# Changing a minibinder against a Sphingomonas DUF600 protein

The target is a DUF600 family protein from unclassified Sphingomonas.

Target sequence: MPNDRISQLLSLIGEILNDDTKYPIENTLLYVEVEPGMVSSDIFKDGGTNVIYRWVLSSRLTEALLDLWEAADPDKRWAEMEHVIRDGTFHAHFSYPGEIDKEEDEFERRTRIVKRYFGDRPIVYPPLPEPGQDLREFEL

Starting binder: RKLIPKLFNSKYFKKKIKKLSPEIRAVVNKLLDTEDEDVKFKLIREIVKMEFTDKEKFLLWNLMISLGDYKYIVINN

Predicted complex (target, then binder):
Amino acid sequence: MPNDRISQLLSLIGEILNDDTKYPIENTLLYVEVEPGMVSSDIFKDGGTNVIYRWVLSSRLTEALLDLWEAADPDKRWAEMEHVIRDGTFHAHFSYPGEIDKEEDEFERRTRIVKRYFGDRPIVYPPLPEPGQDLREFEL
Amino acid sequence: RKLIPKLFNSKYFKKKIKKLSPEIRAVVNKLLDTEDEDVKFKLIREIVKMEFTDKEKFLLWNLMISLGDYKYIVINN
């Protein structure tokens, strides 16, 4: 059943996010963007007085997102997804190609979406990792 | 199992690269033009020491993941 598979994949994505040993799962926003040849995922964590952009390396998250995207019929595939974990459950919102303003800067759009879930709290972007740095803290 | 084939969707890459400051963009272009892993490592080391706005950090993280779908790996050597 296609709806069962989509629900199973959304739950799997939630399970992958819940495996994060560095940050608690409550109030986690996963923002996903798909374009030809690209899947981009951004994770935002509740930092209390701020919102933390979590640098993430996860092949299994990427594969689950591709499986989810491919589960939709080719003419009904979403371009963006907002996956929110709150109160022990998740909610997913999909945006489709015709619904997205191509003139809006993608960083500004992402910031506006984050504010919808977290309000006006500042978003903290940690420094880029150094070459040779142990990247296990970013793995899911 | 399908790889994320972000490598050399040149239209997408060029769109992202154009949003970088000219100084950062010059180093990124050198990185994309070289096949020598030692040179790549040195260029990545140069990039991460530069000053970035939050937008530039975000863009570079996305570019570095795309380049290192096989090797942020360059760094592990």
């Amino acid at each position: 059943m296609p709806n069962d598979r989509i629900s199973q994949l959304l739950s799997l994505i939630g399970e992958i996010l819940n495996d994060d040993t560095k940050y608690p799962i409550e109030n986690t926003l996963l923002y996903v963007e798909v374009e030809p040849g690209m899947v981009s995922s951004d994770i935002f964590k509740d930092g209390g007085t701020n919102v933390i952009y979590r640098w993430v390396l996860s092949s299994r998250l990427t594969e689950a997102l591709l499986d989810l995207w491919e589960a939709a019929d080719p003419d009904k595939r979403w371009a963006e997804m907002e996956h929110v974990i709150r109160d022990g459950t998740f909610h997913a919102h999909f945006s489709y190609p015709g619904e997205i303003d191509k003139e809006e800067d993608e960083f500004e759009r992402r910031t506006r979406i984050v504010k919808r879930y977290f309000g006006d709290r500042p978003i903290v972007y940690p420094p880029l990792p150094e070459p040779g740095q142990d990247l296990r803290e970013f793995e899911l | 199992r399908k790889l994320i084939p972000k490598l050399f969707n040149s239209k997408y890459f060029k769109k992202k690269i154009k949003k970088l400051s000219p100084e950062i963009r010059a180093v990124v272009n050198k990185l994309l033009d070289t096949e020598d892993e030692d040179v790549k490592f040195k260029l990545i080391r140069e990039i991460v020491k530069m000053e970035f706005t939050d937008k530039e950090k975000f863009l570079l993280w996305n570019l570095m993941i795309s380049l290192g779908d096989y090797k942020y790996i360059v760094i592990n050597n």

Every structure and binding outcome here comes from computation, not measurement.

## Round 1: F41E/W61F

What is the expected effect of F41E/W61F?

Prediction: Diminished binding, so the starting binder remains the baseline.

Binder F41 originally rests on target P131, and binder W61 on target W55, L128 and P129. The variant has no reliable modelled placement, so contacts cannot explain the loss.

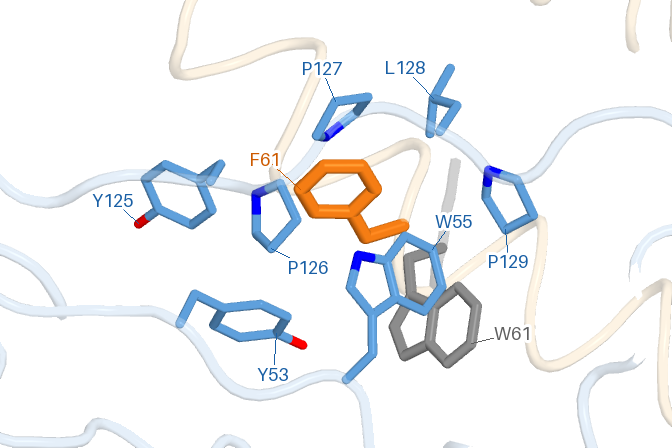
W61F near target W55, L128 and P129, with the old side chain gray, the new orange and target residues blue. The close-ups each come from a single predicted structure, whose polar contacts are dashed; the discussion ignores those that don't recur across predictions.

## Round 2: L7F/V48I/F58W

Would ordering L7F/V48I/F58W give a better binder?

Prediction: Yes, and it becomes the baseline.

In helix 4, W58 keeps phenylalanine's packing against target Y53, F107, R110 and Y125, while its ring NH allows a hydrogen bond to target D42. Loop position 7 gains target M38, and position 48 moves from target L128 to E130 and P131. The binder also shifts, so credit cannot be divided.

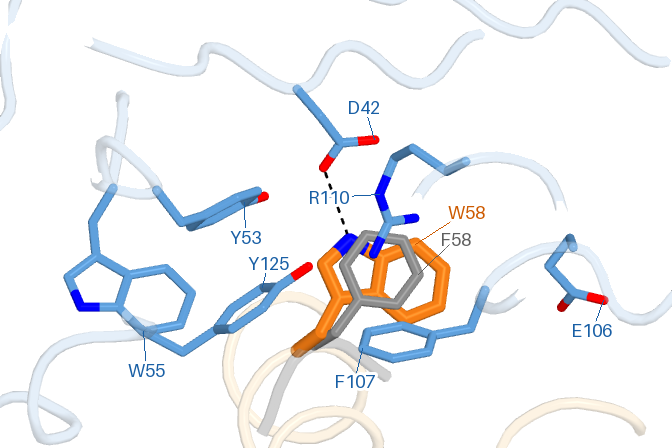
F58W among target D42, Y53, F107 and Y125.

## Round 3: K19L/F41E

Does K19L/F41E damage binding?

Prediction: It doesn't; binding improves, and both changes stay.

Position 19 in helix 1 gives up salt bridges to target D105 and E106, while E41 touches target P131 as phenylalanine did. Neither explains the gain, though the binder repositions and its L3 reaches target V34, G37 and M38.

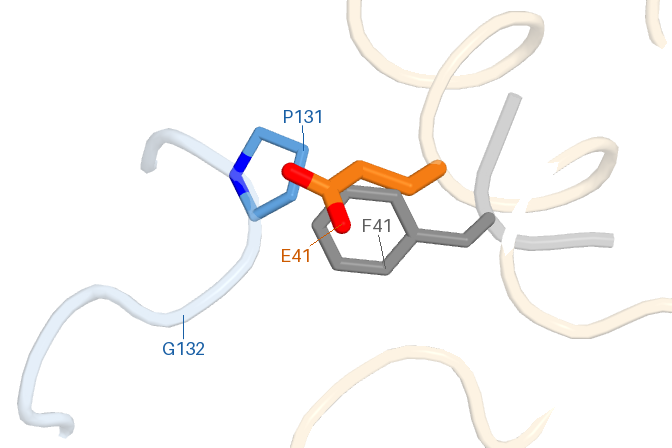
F41E beside target P131 and G132.

## Round 4: F52K/D54E

What should F52K/D54E do to binding strength?

Prediction: Probably strengthen it, giving a new baseline.

D54 in helix 4 lies against target Y125. The longer glutamate also hydrogen-bonds to it and reaches target F107. That may outweigh reduced contact between loop position 52 and target L128.

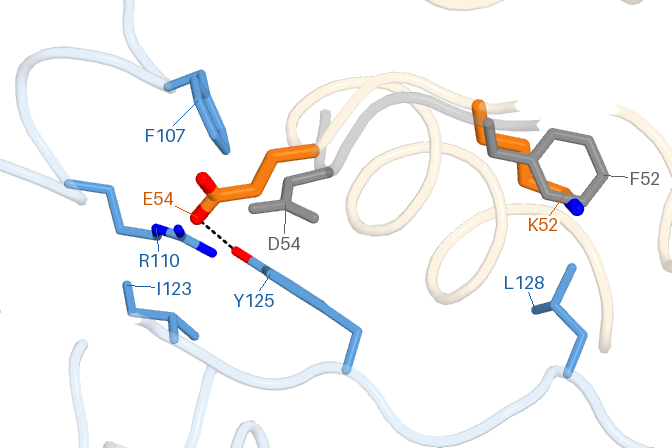
D54E/F52K near target F107, Y125 and L128.

## Round 5: E41L/E54F/V74D

What's the likely effect of E41L/E54F/V74D?

Prediction: A large loss in binding; the baseline stands.

No dependable placement emerges. Phenylalanine cannot reproduce E54's hydrogen bond to target Y125, and aspartate puts charge where V74 meets target L135. Either could hurt, as could replacing E41 beside target P131.

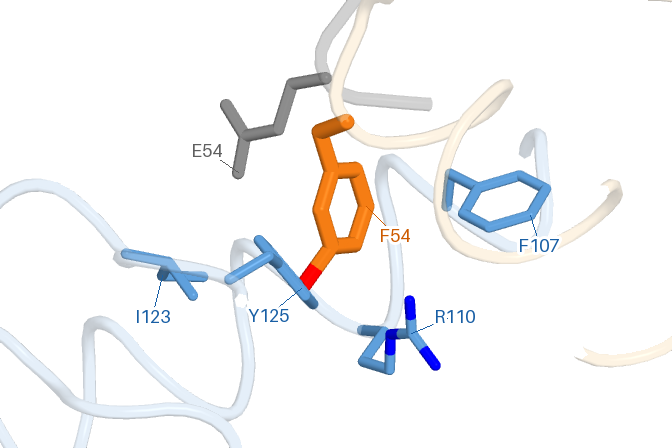
E54F near target F107, R110 and Y125.

## Round 6: K15R/N62K

How is K15R/N62K expected to affect binding?

Prediction: It enhances binding, and both changes carry forward.

Position 15 goes from no stable contact to salt bridges with target E35 and E106. Position 62 trades a hydrogen bond to target Y53 for one to S40, plus salt bridges with E33 and D42. Positive charges plausibly suit this acidic surface. As the binder shifts, its N9 and Y12 also gain hydrogen bonds.

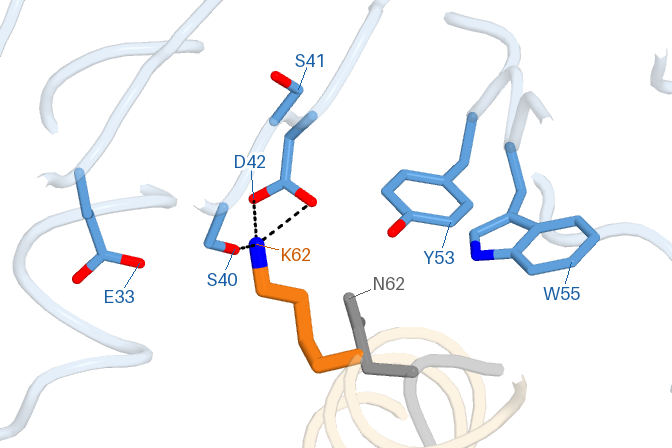
N62K near target E33, S40 and D42.

## Round 7: I4Y/F8L

Is I4Y/F8L worth ordering for tighter binding?

Prediction: No, it is about equivalent and is not kept.

Neither loop position holds a steady target contact before or after, which may explain the tolerance.

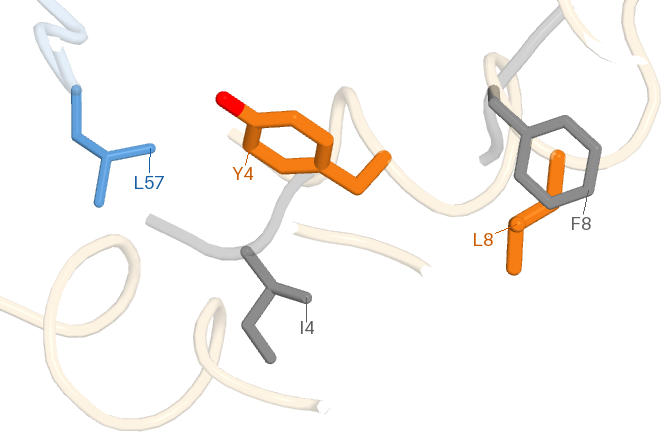
I4Y/F8L with target L57, the old binder overlaid on the new pose.

## Round 8: K6Q/W61F

Does K6Q/W61F harm binding?

Prediction: It doesn't; binding is stable, and the baseline stays.

Position 6 has no lasting contact either way. In helix 4, F61 loses tryptophan's hydrogen bond to the target P126 backbone and its contact with F138. It still packs against target Y53, W55, P126, L128 and P129, which apparently suffices.

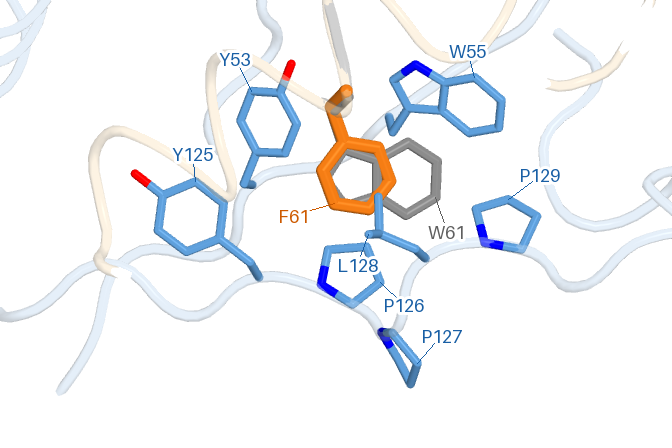
W61F among target Y53, W55 and P126.

## Round 9: K52F/D69F

What, if anything, should K52F/D69F do to binding?

Prediction: Probably weaken it greatly, so neither change stays.

Position 52 touches target L128 with either side chain, and position 69 in helix 5 makes no steady contact. The binder shifts, its E41 and I44 moving from target P131 to L135, but the contacts offer no clear cause.

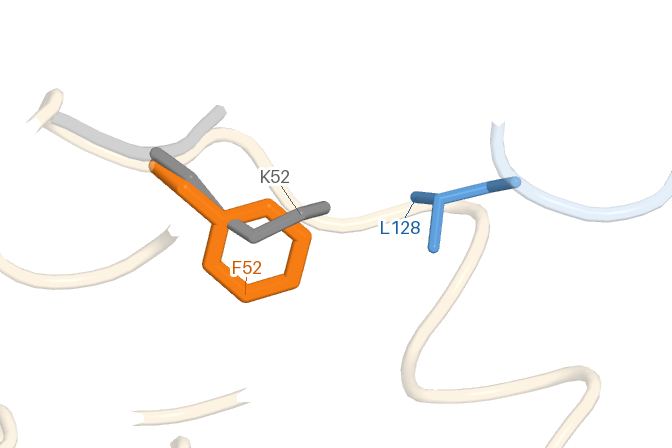
K52F beside target L128.

## Round 10: K6Q/N9S/W61F

What is likely to follow from K6Q/N9S/W61F?

Prediction: A loss in binding; the baseline holds.

Only N9S separates this from round 8, implicating that loop position. N9 touches target M38 and hydrogen-bonds to the P36 backbone; S9 instead makes a backbone bond with target G37. Round 8 also loses the P36 bond, so binder E54's lost bonds to target R110 and Y125 may matter more.

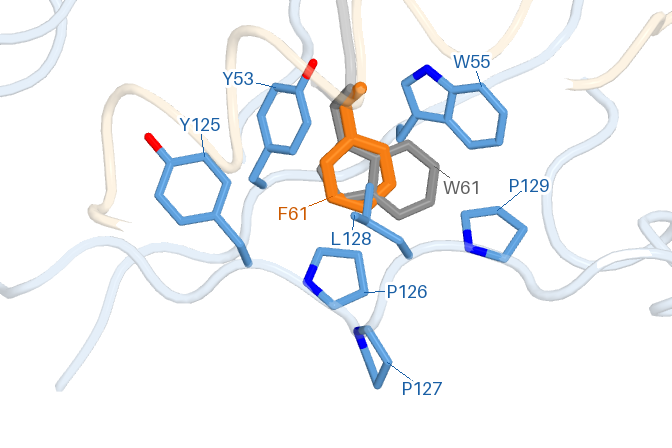
W61F near target W55, Y125 and L128.

## Round 11: Y12M/W61F

What effect is expected from Y12M/W61F?

Prediction: Essentially none, and the baseline stays.

In helix 1, M12 lacks tyrosine's hydrogen bond to target S40 but keeps touching M38 and S40 and spreads onto E33, V34 and E35, perhaps compensating. F61 again retains most of tryptophan's packing.

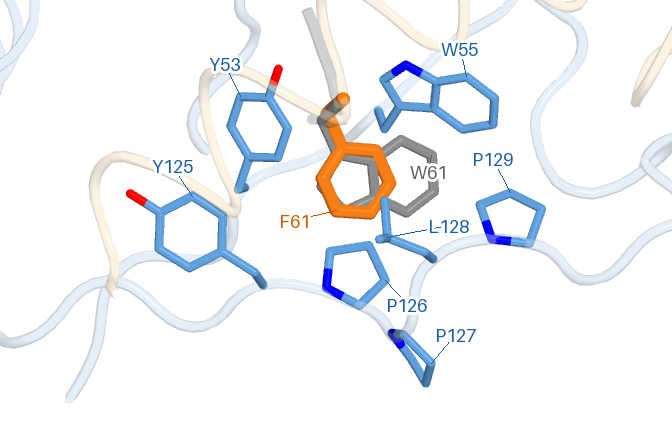
W61F beside target Y53, W55 and P129.

## Round 12: K16P/K52R

Would K16P/K52R make a better binder?

Prediction: No, a far worse one, which is dropped.

P16 loses lysine's salt bridge to target E106, and proline, lacking a backbone NH, may distort helix 1. R52 only grazes target L128, where lysine packs. The two effects cannot be separated.

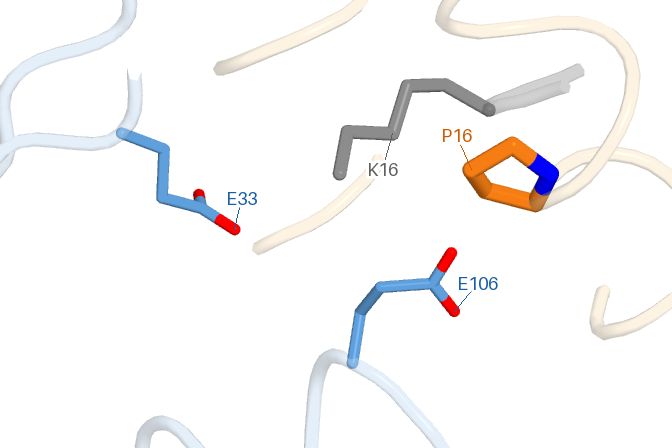
K16P near target E33 and E106.

## Round 13: K6Q/E35D/W61F

Does binding suffer with K6Q/E35D/W61F?

Prediction: It doesn't; binding holds steady, leaving the baseline in place.

This adds E35D to round 8. The binder's position 35 lies in a loop without steady target contact as either acid, so shortening it seems harmless.

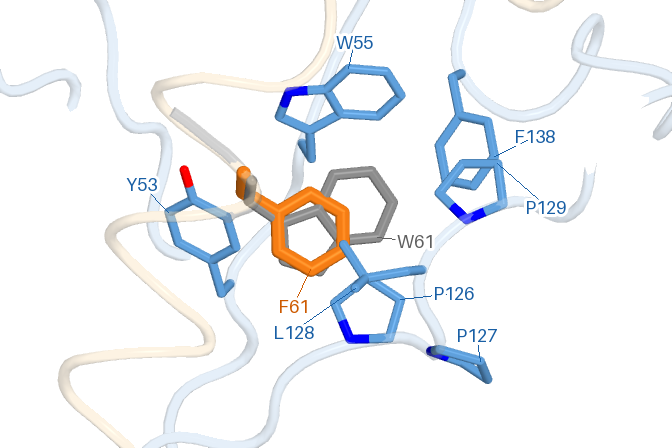
W61F near target W55, P126 and F138.

## Round 14: E54L/W61V/V74I

What would E54L/W61V/V74I do to binding strength?

Prediction: Probably weaken it sharply; the baseline remains.

L54 still packs against target F107 and Y125 but loses glutamate's salt bridge to R110 and hydrogen bond to Y125. Small V61 keeps only target Y53 and W55. Both are plausible causes, whereas position 74 has no steady contact before or after.

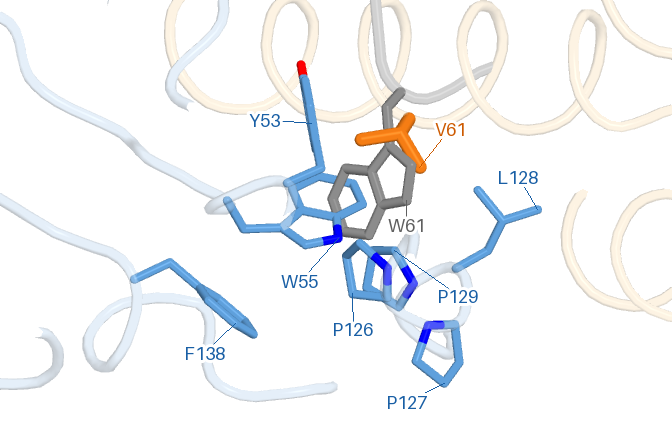
W61V near target Y53, W55 and L128.

## Round 15: W61F/D69F

What's the likely result of W61F/D69F?

Prediction: No real change in binding, so neither is kept.

F61 retains target Y53, W55, P126 and L128, while position 69, previously out of contact, brushes target P129 and P131. Tolerance of D69F here casts suspicion on K52F in round 9, although F52 belongs to earlier baselines.

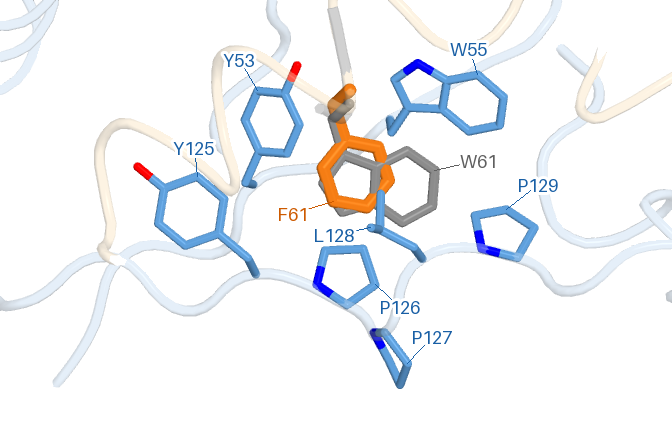
W61F among target W55, P126 and L128.

## Round 16: N9S/W61V

What is N9S/W61V expected to do?

Prediction: Diminish binding, so the baseline stands.

S9 loses asparagine's contacts with target P36 and M38. V61 reaches target Y53, W55 and L128 but misses P126, P129 and F138. Valine may be too small, though N9S is already suspect from round 10.

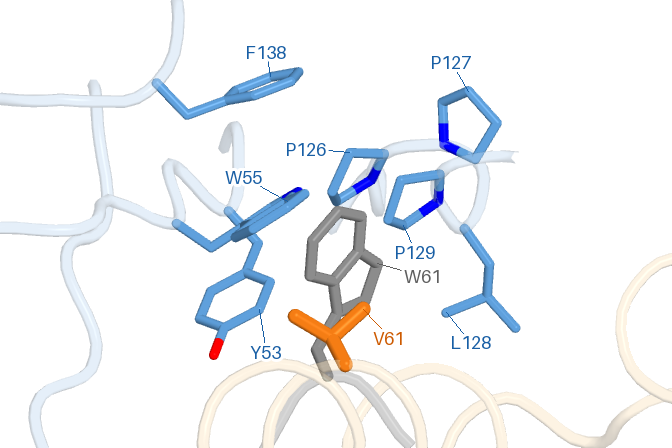
W61V beside target W55, L128 and P129.

## What this target wants from a binder

The best design comes from round 6 and carries L7F/K15R/K19L/F41E/V48I/F52K/D54E/F58W/N62K. It is predicted to bind far better than the start, with a confidently modelled interface.

Final binder: RKLIPKFFNSKYFKRKIKLLSPEIRAVVNKLLDTEDEDVKEKLIREIIKMEKTEKEKWLLWKLMISLGDYKYIVINN

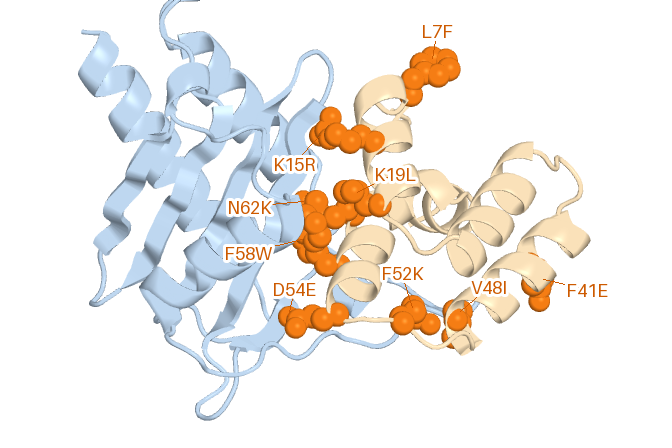
The final complex, with target pale blue, binder pale orange and side chains that differ from the start as orange spheres.

The predictions favor an interface centered on binder helix 4. Position 58 suits tryptophan, packing against target Y53 and F107 and bonding to D42. Position 61 suits a large aromatic, tryptophan or phenylalanine, against target W55 and the P126–P129 stretch. Position 54 suits glutamate, which engages target R110 and Y125.

Around this core, they favor positive charges at binder positions 15, 16, 55 and 62, facing target E33, E35, D42, D105 and E106. They also favor keeping binder N9 and K52, while position 12 accepts tyrosine or methionine.

They argue against serine at binder position 9. Less certainly, since each comes with other changes, they disfavor proline at 16, phenylalanine or arginine at 52, hydrophobic replacements at 54 and valine at 61.